User: The target is the nucleoid-associated protein HG443_002630 from Candidatus Saccharibacteria. Where does this nanobody sit on it?

Target sequence: MAGFKDQMAMMQKLRKAQKELANELVEVEAGDGAVVIQFSGELKVVDVKIDPELIDLDNKAQLEGWIKSAIRDGLKAAQEVATEKMKPLMGGLGGMMGM

Starting nanobody: QWQLVESGGGLVQAGGSLRLSCTASGRISSSYVMGWYRQTAGNEREWVAYIYGDGDPLYADSVKGRFTISRDNAKNTVYLQMNSLKPEDTAVYYCAALDLLPILLTFDFGYTSWGQGTPVTVSS

Predicted starting complex, target first:
Amino acid sequence: MAGFKDQMAMMQKLRKAQKELANELVEVEAGDGAVVIQFSGELKVVDVKIDPELIDLDNKAQLEGWIKSAIRDGLKAAQEVATEKMKPLMGGLGGMMGM
Amino acid sequence: QWQLVESGGGLVQAGGSLRLSCTASGRISSSYVMGWYRQTAGNEREWVAYIYGDGDPLYADSVKGRFTISRDNAKNTVYLQMNSLKPEDTAVYYCAALDLLPILLTFDFGYTSWGQGTPVTVSS
Repeated sequence: MAGFKDQMAMMQKLRKAQKELANELVEVEAGDGAVVIQFSGELKVVDVKIDPELIDLDNKAQLEGWIKSAIRDGLKAAQEVATEKMKPLMGGLGGMMGM
Repeated sequence: QWQLVESGGGLVQAGGSLRLSCTASGRISSSYVMGWYRQTAGNEREWVAYIYGDGDPLYADSVKGRFTISRDNAKNTVYLQMNSLKPEDTAVYYCAALDLLPILLTFDFGYTSWGQGTPVTVSS
């Protein structure tokens, strides 16, 4: 049946896009490199690096602000990567959602 | 999550034009895709158009060249300009908001929001 083959092909494309997203790496920084965080496209934290020469432990609020900024920016960037992976699939997705 | 409210539907003669609007009750992230579906009695919803956060549109073949989707992010509003209308375009038009991340990560379509629909009738 043509509809069944089209749905199977769409599911295969979605699984491929999902695997590609898992392998995407997003790196963000705050405080001129004082805090560097890497995320996967799946929103998993891959790595966190803090440069001890760029931080002031007597100013904990500044460090907390940098970490907050890096997390916020990383989450946004990962969501944008997901959107780009989905763009070529959206026509087929529209058909599936109507059913 | 969000409430989507459609407006602009009505009765129009074939060859005429209508502009539909869809306003969201909350701020819509640029990572969300907005779109339009339509439905006739006894049938499944038919996809019409999507628009990405950056303004890129995507259209179903049946409406290409006649319909234009656009968005005004400051007003949280998506528009569907429908020109050269045909009797076959008669349907209830629904606005939708899609969160692509759950769809891609876990194939979870449950975060899709739907409007209540605005009826469009195209008479010959």

Reply: Its modelled site is mostly helical and rich in methionine and leucine, with some polar and charged residues. Every structure and outcome here is a computational estimate rather than a measurement. Numbering runs sequentially along each chain, without an antibody scheme.

User: What do V33A in CDR1 and F107L in CDR3 do?

Reply: Together they are predicted to strengthen binding, making this variant the current lead. Leu107 covers the same target residues as the phenylalanine, Met11, Leu14, Arg15 and Gln18, so a ring seems unnecessary. Binder position 33 only grazes target Met90 either way. Elsewhere, binder Ser31 and Leu101 reach target Gln79, while some framework contacts drop out. Neither change can be credited alone.

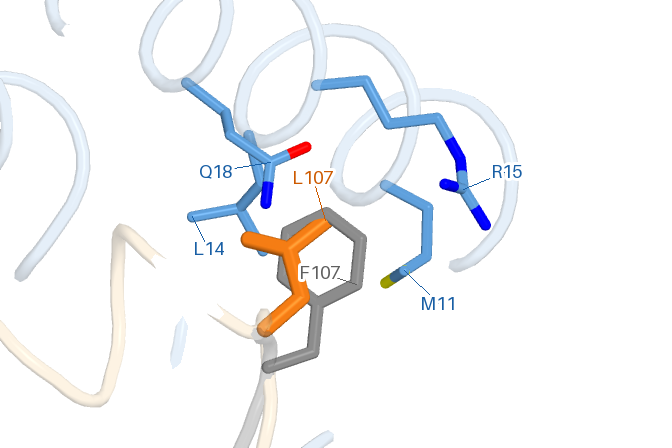
F107L, with the old side chain gray, the new one orange, and target Met11, Leu14, Arg15 and Gln18 blue. Throughout, dashed lines are the polar contacts of just the one model drawn; only those that persist from model to model count as bonds in the text.

User: What about adding S31N and L101V?

Reply: This variant scores above the current lead and replaces it. In CDR1, Asn31 turns serine's simple contact with target Gln79 into a hydrogen bond and also meets Thr83. In CDR3, the shorter Val101 keeps target Gln79 and Ala82 but loses Leu43. The amide's longer reach may help, though the changes are not separated.

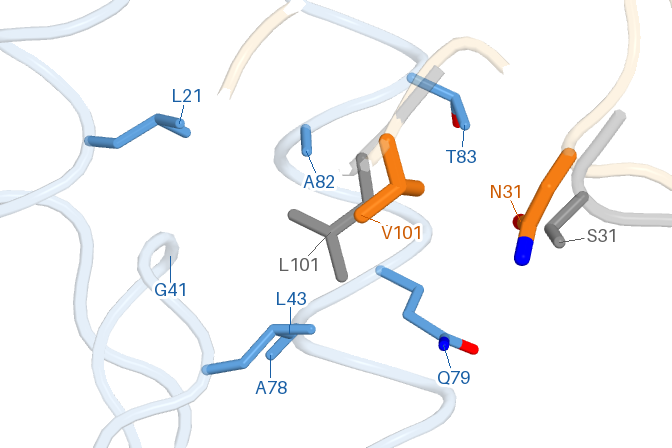
S31N and L101V near target Leu43, Gln79, Ala82 and Thr83.

User: And Y52E in CDR2?

Reply: It is predicted to weaken binding greatly. Binder Tyr52 lies against target Lys87 and Met90 and hydrogen-bonds to the Lys87 backbone. Glutamate only skims Thr83 and Lys87, and binder Asp56 loses its salt bridge to that lysine. Another acid in this acidic loop seems a poor substitute for the ring.

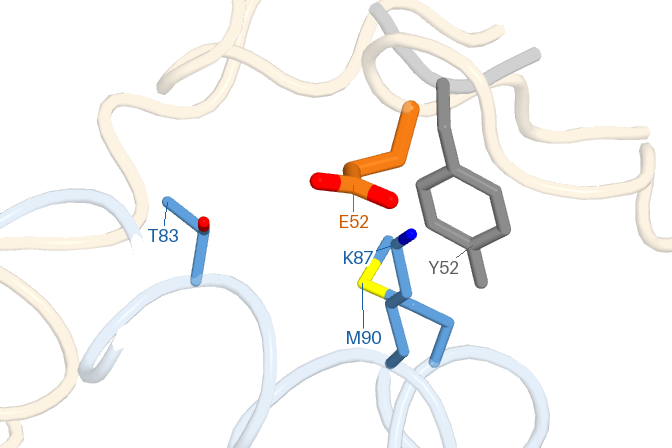
Y52E beside target Thr83, Lys87 and Met90.

User: How do D54P and L104Y fare?

Reply: They score far below the current lead. Binder Asp54 forms a salt bridge with target Lys87, while Leu104 nestles among target Ala17, Gln18, Leu21, Ala82 and Met86. The variant cannot be placed reliably, so explanations are tentative: proline removes the charge, and tyrosine may be too bulky.

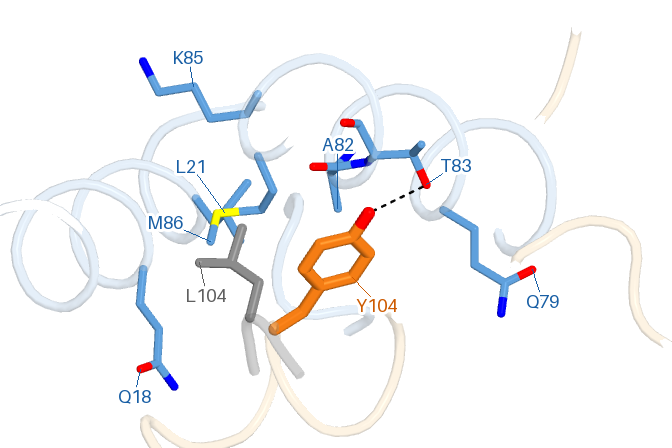
L104Y among target Gln18, Leu21, Ala82 and Met86.

User: What happens with N31G and P102K?

Reply: The pair is computed to be about neutral, so the current lead stays. Gly31 gives up the hydrogen bond to target Gln79, and binder Tyr52 loses its bond to target Lys87. Position 102 in CDR3 has no stable target contact with either side chain.

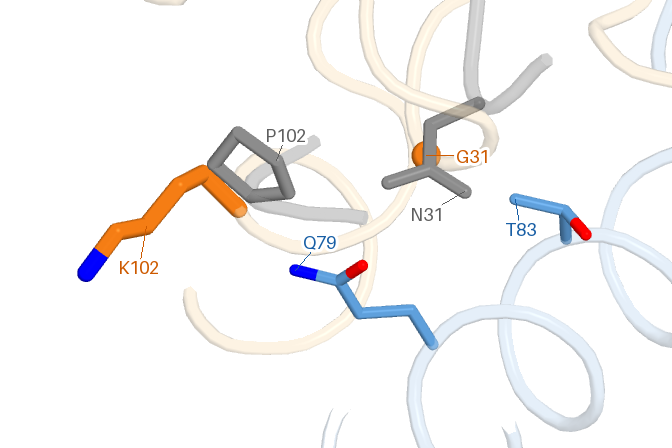
N31G and P102K, with target Gln79 and Thr83.

User: And V101L with F109Y?

Reply: That combination is computed to be highly unfavorable. Binder Val101 touches target Gln79 and Ala82, and Phe109 in CDR3 rests against target Leu14, Leu93 and Met97; the variant has no dependable model. Since earlier designs accommodate Leu101, suspicion falls on tyrosine's hydroxyl in nonpolar surroundings.

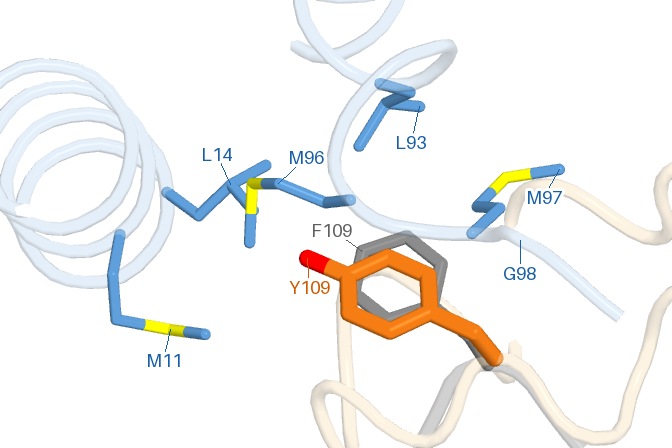
F109Y near target Met11, Leu14, Leu93 and Met97.

User: What does Y52K do?

Reply: It scores below the current lead. The lysine reaches target Thr83 and forms a salt bridge with Glu84, but abandons tyrosine's contacts with Lys87 and Met90. Target Met90 also loses binder Leu100 while gaining Ala33. The new charge pair apparently cannot repay those losses.

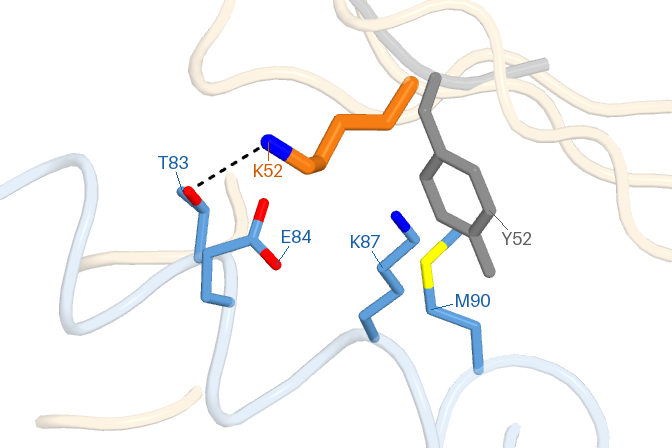
Y52K with target Thr83, Glu84, Lys87 and Met90.

User: What about P102K alone?

Reply: It is predicted to strengthen binding and joins the current lead. The contacts do not readily explain why, since neither proline nor lysine steadily touches the target. Binder Phe109 gains target Met11, while Asn31 loses its hydrogen bond to target Gln79 and its contact with Thr83. Removing proline may let CDR3 settle differently, a benefit that N31G seems to cancel in the earlier pairing.

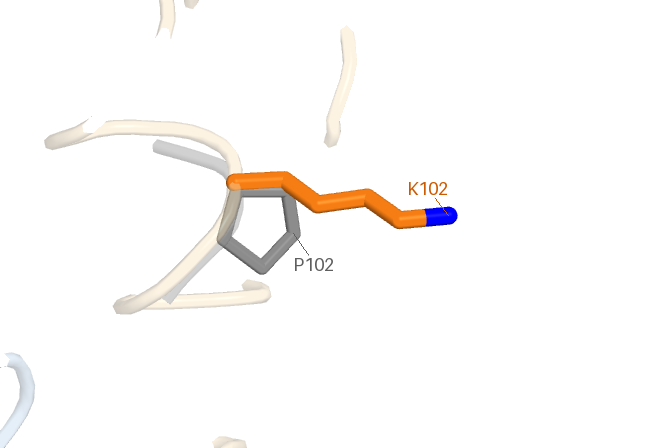
P102K, with no target residue close enough to draw.

User: How about L100W and L104V in CDR3?

Reply: This variant scores far below the current lead. Binder Leu100 sits against target Thr83, Met86 and Met90, and Leu104 shares that Met86. No trustworthy complex emerges for the variant. Tryptophan may crowd its site, or valine may fall short of leucine's contacts.

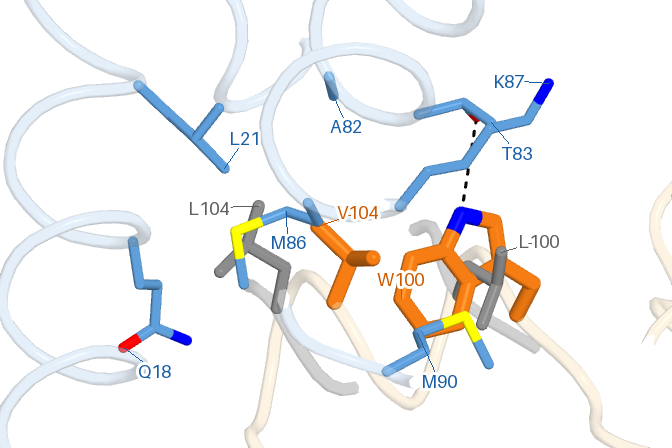
L100W and L104V near target Leu21, Thr83, Met86 and Met90.

User: And Y50F with T106K?

Reply: They are computed to be unfavorable, for reasons the contacts leave open. In CDR2, Phe50 meets target Met90 and Gly94 just as tyrosine does, and in CDR3, position 106 only brushes target Gln18 before and after.

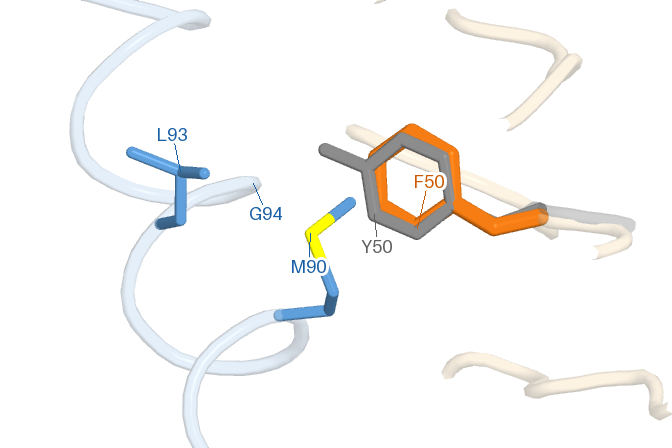
Y50F beside target Met90, Leu93 and Gly94.

User: What comes of L104N and F109S?

Reply: They are predicted to weaken binding sharply. In the current lead, Leu104 meets target Leu21 and Met86, among others, and Phe109 spans target Met11, Leu14, Leu93, Met96 and Met97. The variant's placement is uncertain, but small polar side chains probably suit neither greasy patch.

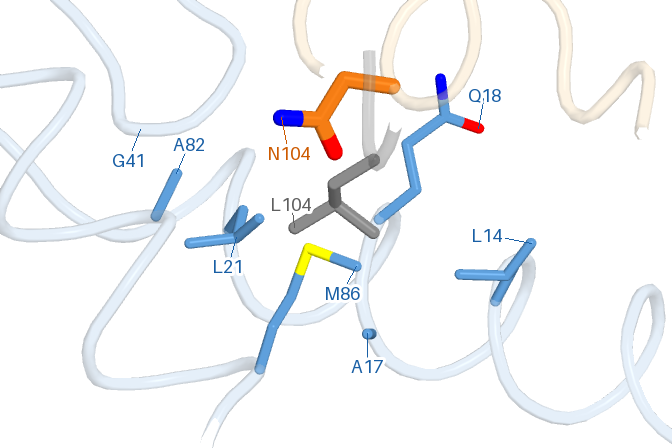
L104N among target Ala17, Gln18, Leu21, Ala82 and Met86.

User: And L105Q with F109N?

Reply: The pair is computed to be very unfavorable. In CDR3, Gln105 keeps the backbone hydrogen bond to target Gln18 but loses leucine's contact with Glu42. Binder Asn109 retains only target Met97. Lost hydrophobic coverage is a likely cause.

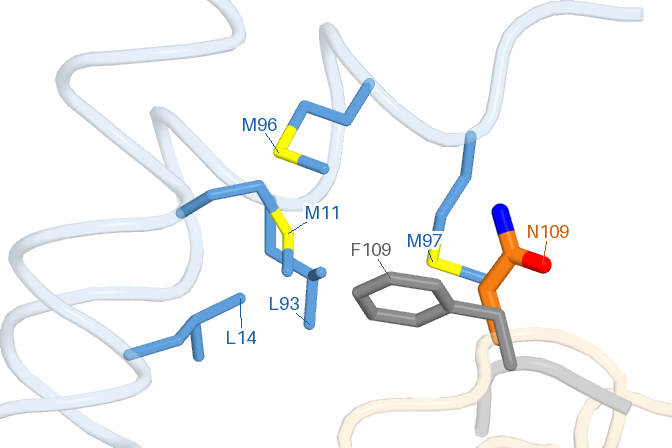
F109N with target Met11, Leu14, Leu93, Met96 and Met97.

User: What does F109L do?

Reply: It scores about level with the current lead, which keeps Phe109. Leucine holds only target Leu93 and Met96, yet that appears sufficient. A sizeable nonpolar side chain may matter more here than aromaticity.

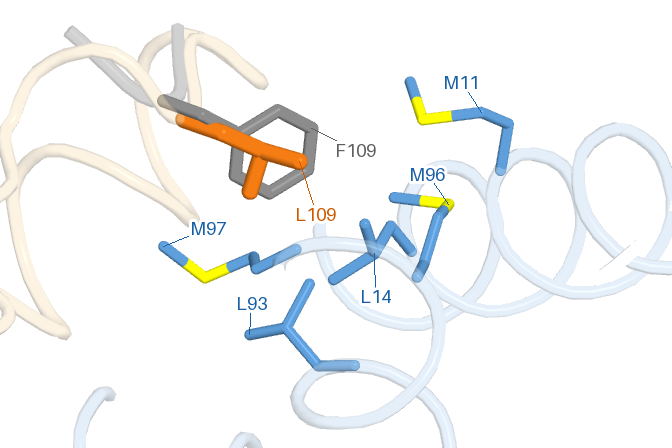
F109L beside target Met11, Leu14, Leu93, Met96 and Met97.

User: How do Y52D and F109S compare?

Reply: They score far below the current lead. Binder Asp52 gains a salt bridge with target Lys87 but loses the backbone hydrogen bond and the Met90 contact. Binder Ser109 reaches only target Met97. Removing both rings probably leaves too much nonpolar surface uncovered.

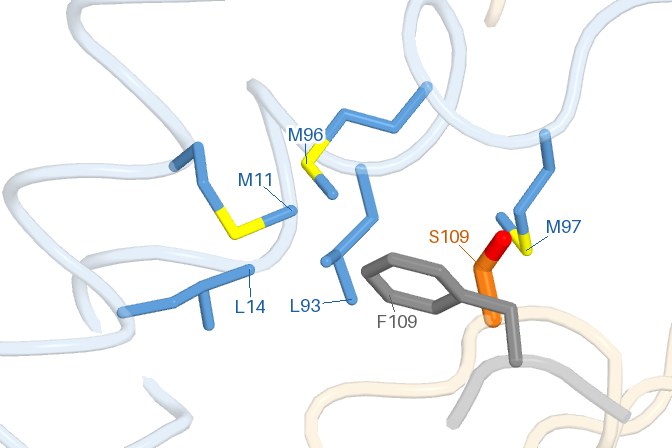
F109S near target Met11, Leu14, Leu93, Met96 and Met97.

User: What about L104D?

Reply: This single change is predicted to weaken binding severely. No reliable arrangement is found for it, but aspartate would plausibly bring an unpaired charge among target Ala17, Leu21, Ala82 and Met86, where leucine fits. With no accompanying change, this shows the sensitivity of binder position 104 itself.

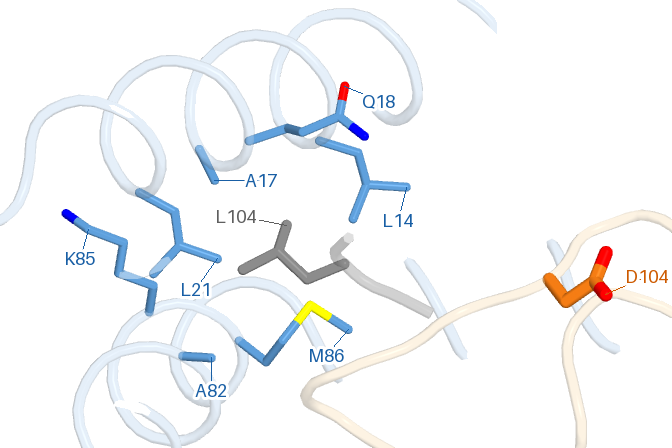
L104D laid onto the earlier design's pose, with target Ala17, Leu21, Ala82 and Met86.

User: And N31T?

Reply: It is computed to be roughly neutral and is not carried forward. Threonine touches target Gln79 just as asparagine does, so either small polar residue seems adequate.

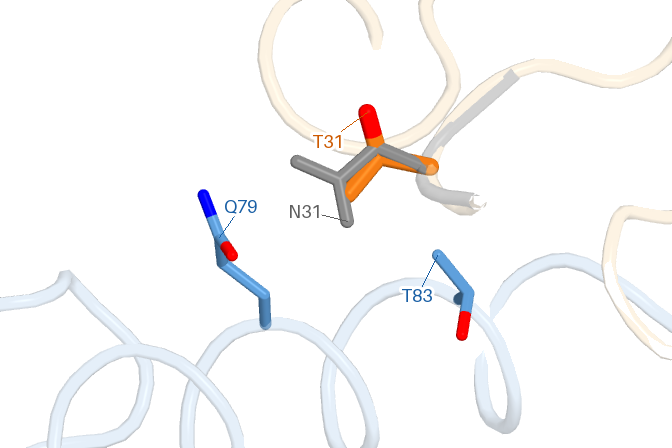
N31T beside target Gln79 and Thr83.

User: What do Y52F and L107G do?

Reply: They are predicted to weaken binding. Binder Phe52 still lies against target Lys87 and Met90, but lacks the hydroxyl for the hydrogen bond. Gly107 merely grazes target Leu14 and Gln18 and loses Arg15, while binder Leu105 loses its backbone bond to Gln18. Either change could be responsible.

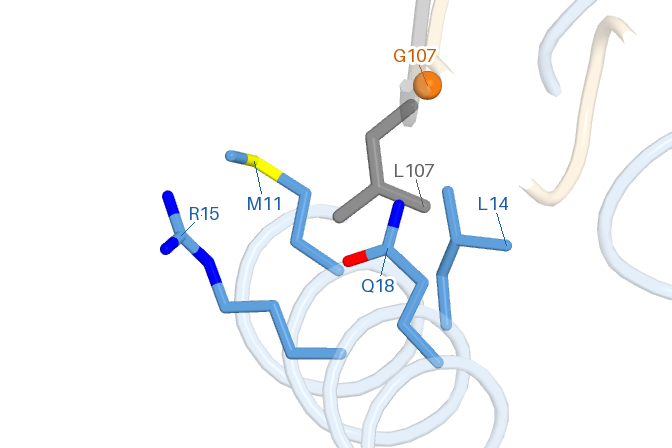
L107G with target Met11, Leu14, Arg15 and Gln18.

User: Which design is best overall?

Reply: The variant carrying S31N, V33A, L101V, P102K and F107L, which scores far above the start and has a confidently predicted interface.

Its sequence: QWQLVESGGGLVQAGGSLRLSCTASGRISSNYAMGWYRQTAGNEREWVAYIYGDGDPLYADSVKGRFTISRDNAKNTVYLQMNSLKPEDTAVYYCAALDLVKILLTLDFGYTSWGQGTPVTVSS

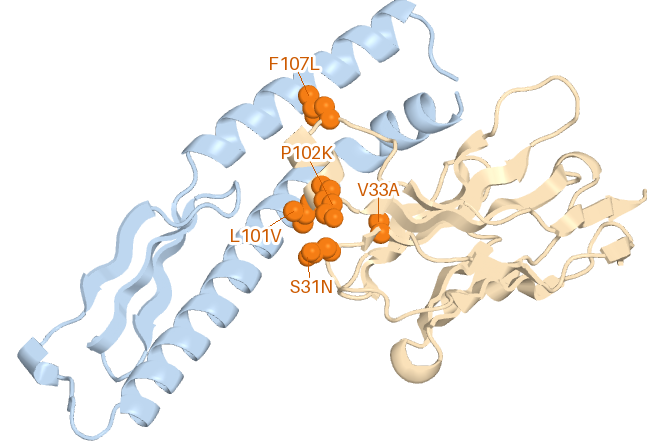
The final complex, with the target pale blue, the binder pale orange and side chains that differ from the start as orange spheres.

User: What does this target want from a binder?

Reply: The predictions favor hydrophobic CDR3 contacts: Leu104 against target Leu21, Ala82 and Met86, Leu100 against target Met86 and Met90, and phenylalanine or leucine at 109 against target Leu93 and Met96. Binder Val101 and Leu107 extend that surface, and the loop's backbone hydrogen-bonds to target Gln18. In CDR2, they favor Tyr52, whose ring and hydroxyl engage target Lys87 alongside salt bridges from binder Asp54 and Asp56. Binder position 31 accepts asparagine or threonine, and lysine is preferred to proline at 102.

They argue against a charge at binder position 52 or an acid at 104. On the less direct evidence of paired changes, they also disfavor resizing Leu104, putting polar groups at 104 or 109, and trimming 107 to glycine.